# Refining a minibinder against a pentapeptide repeat protein

The target was a pentapeptide repeat-containing protein from Rhodobacterales, possibly a single domain of it.

Target sequence: MLGRCSGCTFEQMDLTGRKLTGIDLTEAQLRDVDFSEAGLNLSLFDQATLENVSFASADLTGASFTGAKLINVTFENAVLKAAVFEDAILIDTDLDAGIYCNTQVPDETMVSTECD

Starting binder, 66 residues: NNPDSPSNRETIRVLTPYFDAYEERLKAGEVISKEERKRFLHYMIAYELASNDQKMIAKIRRLAAQ

Structure prediction before any mutation:
Amino acid sequence: MLGRCSGCTFEQMDLTGRKLTGIDLTEAQLRDVDFSEAGLNLSLFDQATLENVSFASADLTGASFTGAKLINVTFENAVLKAAVFEDAILIDTDLDAGIYCNTQVPDETMVSTECD
Amino acid sequence: NNPDSPSNRETIRVLTPYFDAYEERLKAGEVISKEERKRFLHYMIAYELASNDQKMIAKIRRLAAQ
Repeated sequence: MLGRCSGCTFEQMDLTGRKLTGIDLTEAQLRDVDFSEAGLNLSLFDQATLENVSFASADLTGASFTGAKLINVTFENAVLKAAVFEDAILIDTDLDAGIYCNTQVPDETMVSTECD
Repeated sequence: NNPDSPSNRETIRVLTPYFDAYEERLKAGEVISKEERKRFLHYMIAYELASNDQKMIAKIRRLAAQ
């Protein structure tokens, strides 16, 4: 749907349930954004800053957060299969609430606990 | 895996043309950047988790070895 919005600023947006597969939000700044239940397969958040963002129950299969800064971000029941968080900075953010399969966490460890 | 799930179908739908295009770029002699090669390998994992298409998986692995 949305192709590319590199360097964009998103504030106070309700994007729940949206189909945003492959959206390029590299270096974006996101504040108070709700992606709950969104389809974000293969989305790019590289080097982005996310503050007060919900990915609850979102599909983040293959998504990348390489070098992103995540402040108060919710991943409750998010699908994190093949997701990458290399060099990401997590502040007040519980990544463990997501569903892991071949998921690279910030310390470069690959976690495969829920591949079924 | 279940390639018929909505999530897996979407992953397969988006990545199939990506890998086809990547192959054409290599055939054309394009030099692939280190950053894009890293993303290629990331997408290969996502595809293999979503798909049972062994012919396509074998092609992707061949491309990865280049």

The site spanned strands and loops of the target. It included nonpolar residues such as Leu42, Leu44, Gly62, Ala82 and Val84, and polar or charged ones such as Thr21, Asn41, Asp46, Asp59, Lys81 and Asn102.

All structures and binding effects described here were computed, and none is an experimental finding. Each trial made one substitution in the best design so far.

## Trial 1: p.Ala46Val

Valine replaced Ala46 in the binder's second helix. The starting design had no reliable placement on the target, so the alanine's contacts were unknown. Compared with that design, the variant was predicted to bind better, and it was carried forward.

Val46 rested against the target's Leu42 and Gly62. Glycine has no side chain, and valine's extra methyl groups probably filled space above it that alanine could not reach.

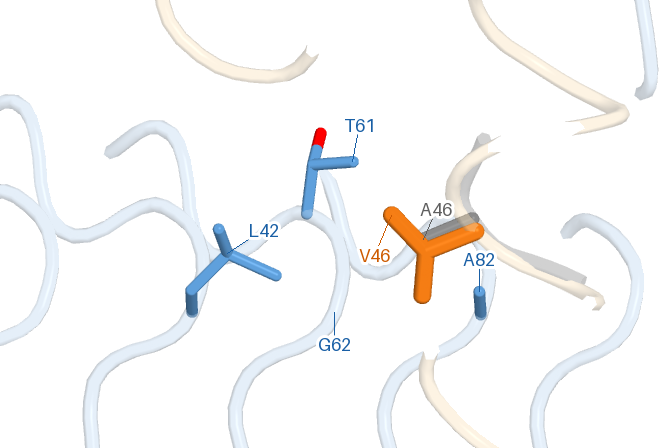
The p.Ala46Val substitution, with the old side chain in gray, the new one in orange, and target Leu42, Thr61, Gly62 and Ala82 in blue. These views use one predicted model apiece and draw its polar contacts as dashes; some don't hold up in repeat predictions, and the text doesn't count them.

## Trial 2: p.Asn2Asp

Binder Asn2, a loop residue with no lasting target contact, became aspartate. According to the prediction, this made the binder no better or worse at holding the target, and it was not kept.

Asp2 also found no partner, which likely explains why the added charge mattered little.

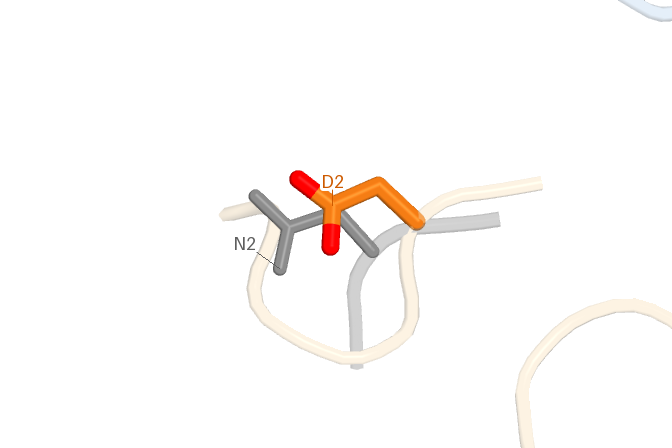
The p.Asn2Asp substitution, with no target residue near enough to draw.

## Trial 3: p.Leu15Arg

Arginine replaced Leu15, which lay in the binder's first helix against target Leu42. When this was modeled, the complex was severely destabilized, and leucine stayed.

The binder could no longer be placed with confidence. A charged group was presumably a poor match for the hydrophobic side chain of target Leu42.

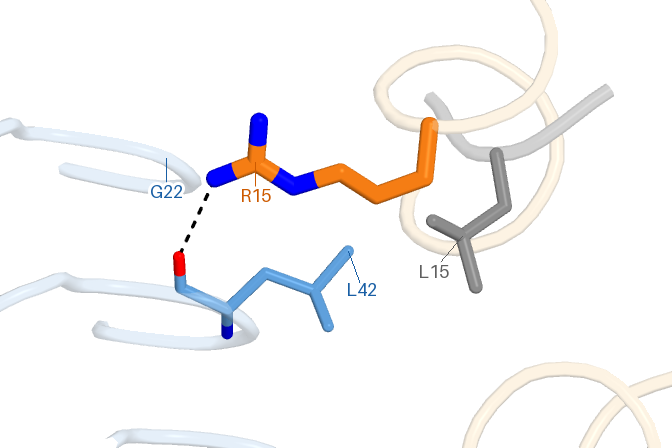
The p.Leu15Arg substitution beside target Gly22 and Leu42.

## Trial 4: p.Ile45Val

Ile45, in the binder's second helix, had no consistent target contact and was shortened to valine. Predicted binding was on a par with the best design so far, which remained unchanged.

Val45 only grazed target Asn102, suggesting a peripheral position where a methyl group made little difference.

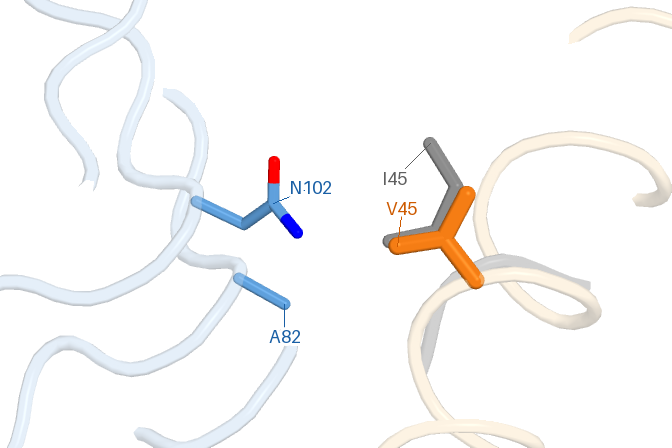
The p.Ile45Val substitution near target Ala82 and Asn102.

## Trial 5: p.Glu10Arg

Arginine replaced Glu10, a first-helix binder residue that touched and hydrogen-bonded to target Thr21. The variant's computed binding was judged worse than that of the best design so far, so it was dropped.

Arg10 still bonded to Thr21 but also lay against target Lys19. Repulsion between these positive charges was the likely cost.

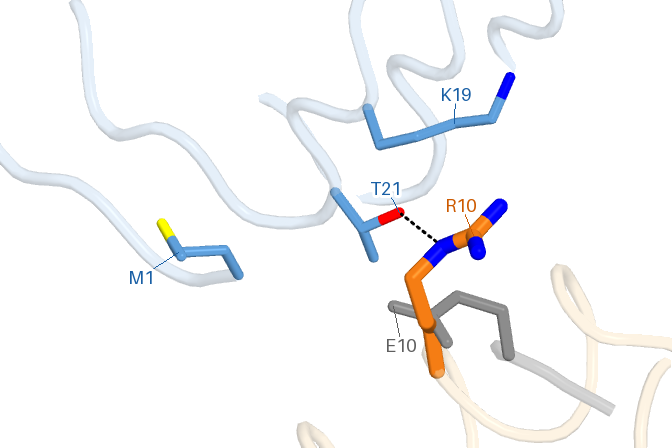
The p.Glu10Arg substitution with target Met1, Lys19 and Thr21.

## Trial 6: p.Ala50Thr

Ala50, in the binder's second helix, made no persistent target contact and was changed to threonine. The prediction was that the binder held the target better, and Thr50 joined Val46 in the best design so far.

Thr50 only brushed target Thr61 and Lys81, while binder Thr11 gained packing against target Leu42. The benefit may have come from a small shift in how the binder sat, since the light local contacts hardly explain it.

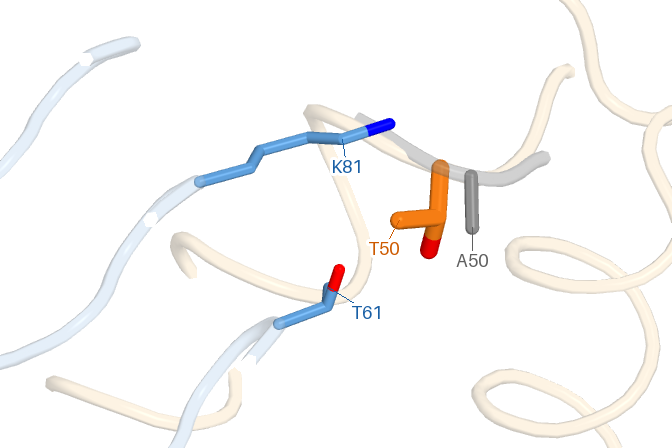
The p.Ala50Thr substitution near target Thr61 and Lys81.

## Trial 7: p.His42Asp

Aspartate replaced His42 in the binder's second helix. The histidine lay against target Gly62 and Val84 and hydrogen-bonded to the Gly62 backbone. In the model, the complex was greatly destabilized, and the variant was discarded.

No dependable binding arrangement emerged. Aspartate probably put a poorly compensated charge against a largely nonpolar patch, while offering neither histidine's ring nor its hydrogen-bond donor.

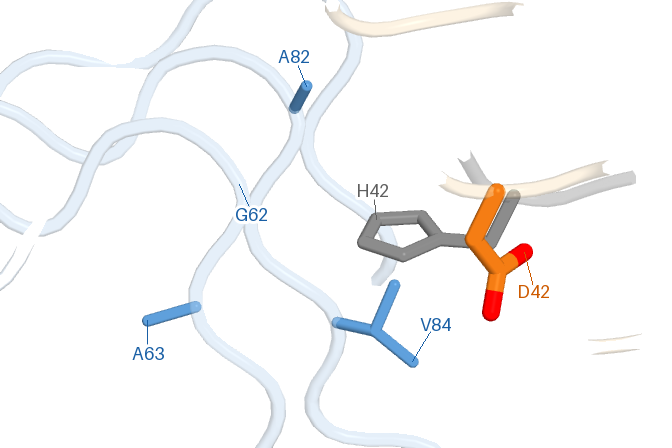
The p.His42Asp substitution with target Gly62, Ala63, Ala82 and Val84.

## Trial 8: p.His42Thr

Binder His42, with the same contacts to target Gly62 and Val84, next became threonine. The predicted result was a loss of binding relative to the best design so far, and histidine stayed.

Thr42 merely skimmed target Gly62, Ala82 and Val84. Binder Ile45 and Val46 gained packing on target Asn102 and Leu42, but binder Ser7, Asn8 and Glu10 lost hydrogen bonds to target Asn41, Lys81 and Thr21, respectively. The shorter side chain may have let the second helix settle at the expense of the first.

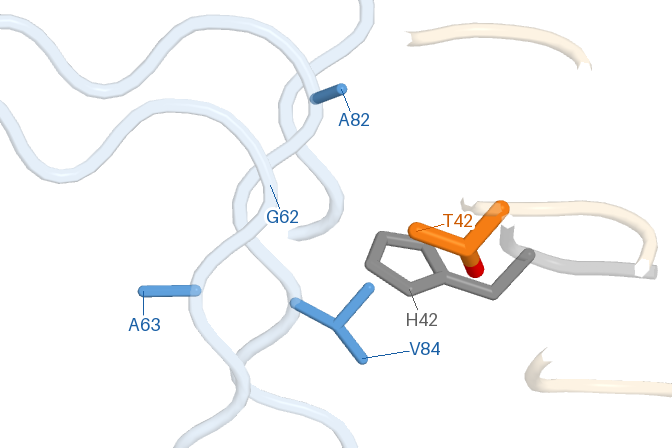
The p.His42Thr substitution with target Gly62, Ala63, Ala82 and Val84.

## Trial 9: p.Arg25Lys

Lysine replaced Arg25, a first-helix binder residue without a regular target partner. Modeled binding was judged equivalent to that of the best design so far, so arginine remained.

Lys25 kept the charge and likewise engaged nothing. The hydrogen bond from binder His42 moved from the backbone of target Gly62 to that of Ala82, with no evident consequence.

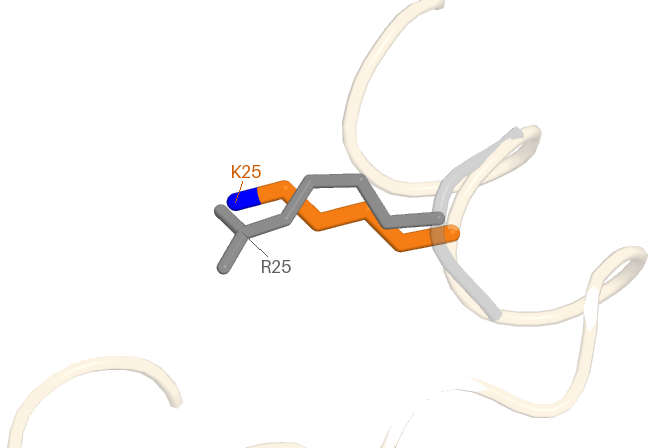
The p.Arg25Lys substitution, with no target residue within drawing range.

## Trial 10: p.Asn52Lys

Asn52, in a binder loop with no sustained target contact, became lysine. According to the prediction, the binder's hold was about the same, and the substitution was not adopted.

Lys52 formed no stable contact either, so its charge probably faced solvent.

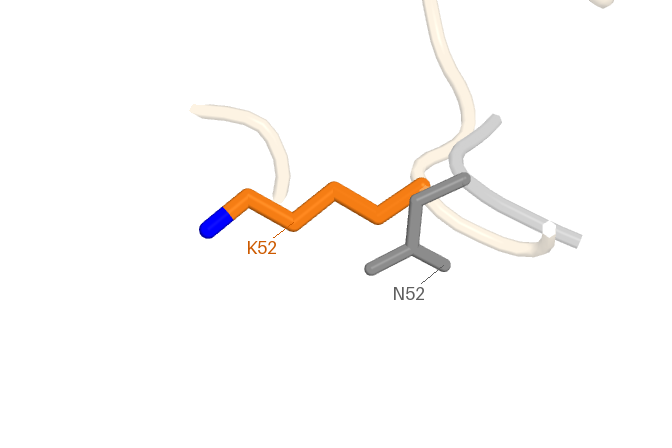
The p.Asn52Lys substitution, with no target residue close enough to show.

## Trial 11: p.Leu49Thr

Threonine replaced Leu49, which sat in the binder's second helix against target Asn102. When this was modeled, the complex was strongly stabilized. Thr49 was carried forward with Val46 and Thr50.

Thr49 hydrogen-bonded to target Asn102 and nestled against target Ala82. Binder His42 now bonded to the Ala82 backbone, and binder Val46 regained its packing on target Leu42, a contact that came and went between designs. Threonine plausibly suited this mixed surface by offering a hydroxyl to the amide and a methyl to the alanine.

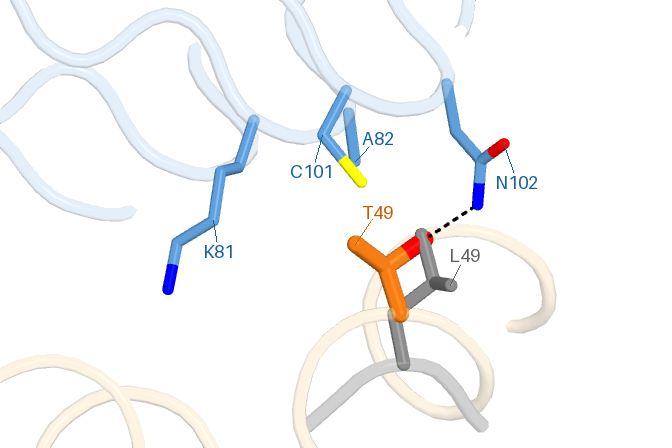
The p.Leu49Thr substitution among target Lys81, Ala82, Cys101 and Asn102.

## Trial 12: p.His42Tyr

Binder His42, now bonded to the backbone of target Ala82 and still covering Gly62 and Val84, became tyrosine. Predicted binding showed a large loss relative to the best design so far, and the variant was rejected.

Tyr42 kept the packing and bonded instead to the backbones of target Gly62 and Ala63. Binder Thr49 gained packing on target Asn102, but binder Val46 lost target Leu42. The larger ring may have disturbed the neighboring fit, although the contacts alone do not explain so large a loss.

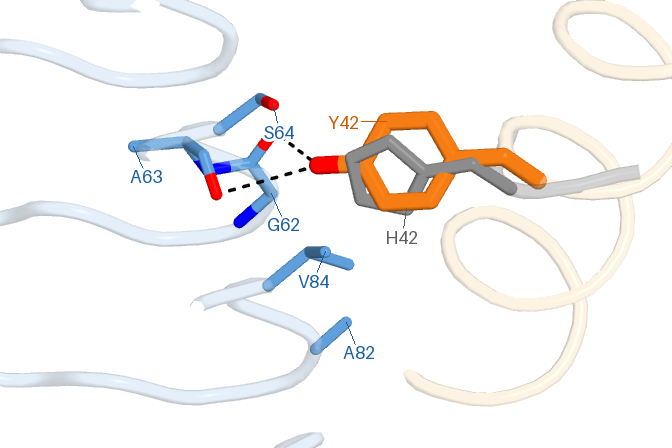
The p.His42Tyr substitution with target Gly62, Ala63, Ser64, Ala82 and Val84.

## Trial 13: p.Arg39Glu

Glutamate replaced Arg39, a second-helix binder residue that lay along target Leu44 and formed a salt bridge with target Asp46. Against the best design so far, the variant's computed binding was judged worse, and arginine was retained.

Glu39 kept neither contact. The reversed charge was probably repelled by the aspartate, and the shorter chain offered less surface to the leucine.

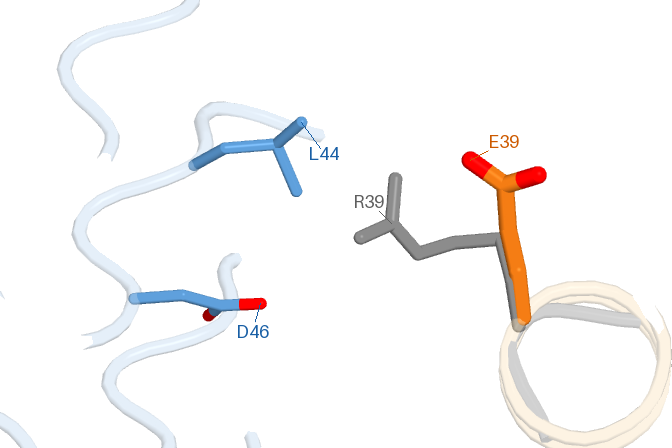
The p.Arg39Glu substitution beside target Leu44 and Asp46.

## Trial 14: p.Val46Leu

Binder Val46, in contact with target Leu42, Gly62 and Ala82, was enlarged to leucine. According to the prediction, this made the binder much worse at holding the target, so valine stayed.

Leu46 touched the same residues plus target Thr61, but binder Thr11 and Thr49 lost their packing on target Leu42 and Ala82, respectively. Together with the alanine result, this suggested a space sized for valine, in which leucine pushed other contacts apart.

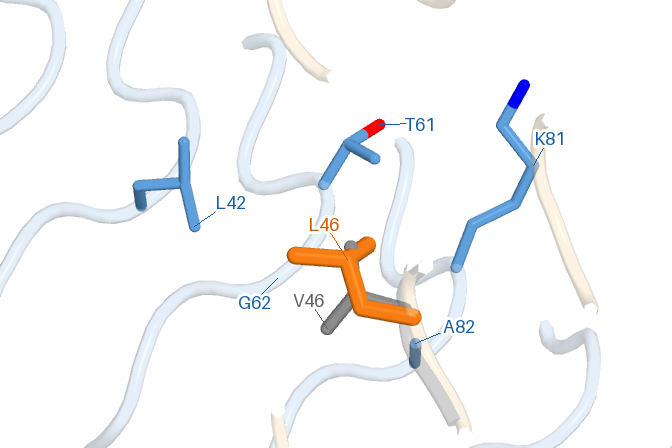
The p.Val46Leu substitution among target Leu42, Thr61, Gly62, Lys81 and Ala82.

## Trial 15: p.Tyr43Ile

Isoleucine replaced Tyr43, which leaned on target Leu42 from the binder's second helix. The modeled complex was destabilized, and the substitution was set aside.

Ile43 scarcely reached that leucine. Being hydrophobic was apparently insufficient without the reach of the aromatic ring.

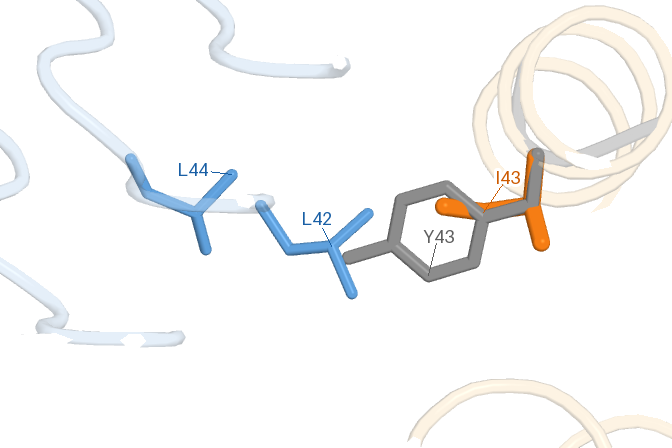
The p.Tyr43Ile substitution near target Leu42 and Leu44.

## Trial 16: p.Ser7Leu

Ser7, in the binder's first helix, became leucine. The serine hydrogen-bonded to target Asn41 and Asp59 through its side chain, and to Asn41 through its backbone. Predicted binding fell far below that of the best design so far, and serine was kept.

Leu7 rested against target Asp59 without these bonds, and binder Thr49 lost its packing on target Ala82. This polar spot likely favored a small hydroxyl-bearing residue over a bulky hydrocarbon.

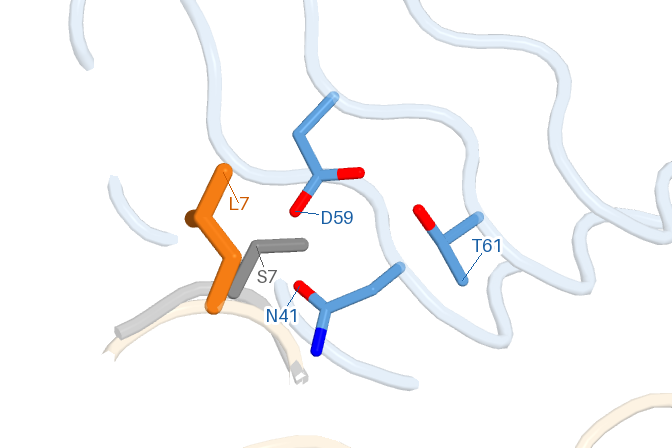
The p.Ser7Leu substitution with target Asn41, Asp59 and Thr61.

## Trial 17: p.Thr49Ile

Isoleucine replaced binder Thr49, which touched target Ala82 and hydrogen-bonded to target Asn102. The variant's predicted binding was judged far worse than that of the best design so far, and threonine remained.

Ile49 lay against target Lys81 and Ala82 but could not bond to Asn102, and binder Val46 lost target Leu42. Since both leucine and isoleucine fared much worse than threonine here, its hydroxyl, its smaller size or both probably mattered.

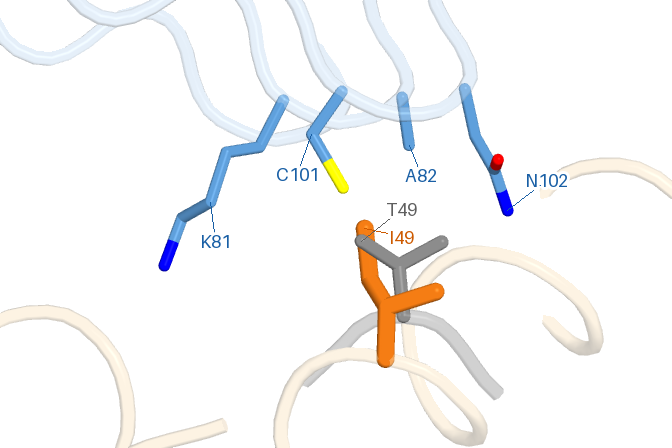
The p.Thr49Ile substitution among target Lys81, Ala82, Cys101 and Asn102.

## The resulting design

The best design overall came from trial 11 and carried p.Ala46Val, p.Leu49Thr and p.Ala50Thr. It was predicted to bind far better than the start, with a confidently modeled interface.

Final sequence: NNPDSPSNRETIRVLTPYFDAYEERLKAGEVISKEERKRFLHYMIVYETTSNDQKMIAKIRRLAAQ

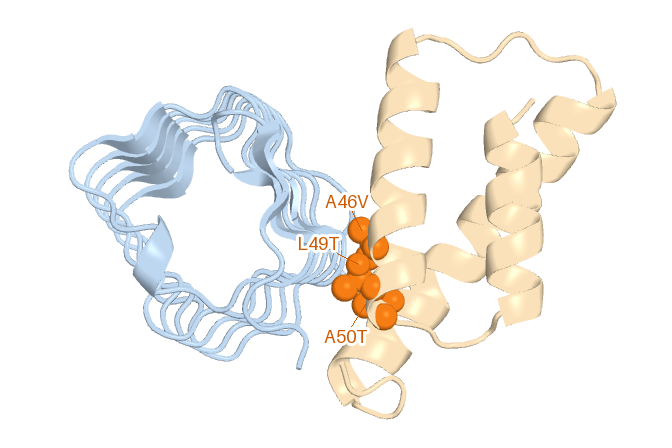
The whole final complex, with the target in pale blue, the binder in pale orange, and side chains that differ from the start as orange spheres.

## What this target wants from a binder

The predictions favored hydrophobic cover for target Leu42, supplied by binder Thr11, Val14, Leu15, Tyr43 and Val46. Over the small target residues Gly62 and Ala82, they favored a close fit from the second helix. Among the side chains tried, that meant histidine at binder position 42 for packing and a backbone hydrogen bond, valine at 46 for its intermediate size, and threonine at 49 to bond with target Asn102. Threonine at 50 also helped, perhaps indirectly.

Around this core, the models favored matched polar partners: binder Ser7 with target Asn41 and Asp59, binder Glu10 with target Thr21, and binder Arg39 with target Asp46. Binder Asn1, Asn8 and Lys38 also engaged target Cys115, Lys81 and Glu86, respectively, but were never varied.

The substitutions at binder positions 2, 25, 45 and 52 made little predicted difference. The predictions argued against adding charge at 15 or 42, reversing it at 10 or 39, shortening 42 or 43, enlarging 42 or 46, and trading the hydroxyl-bearing residues at 7 or 49 for bulky hydrophobic ones.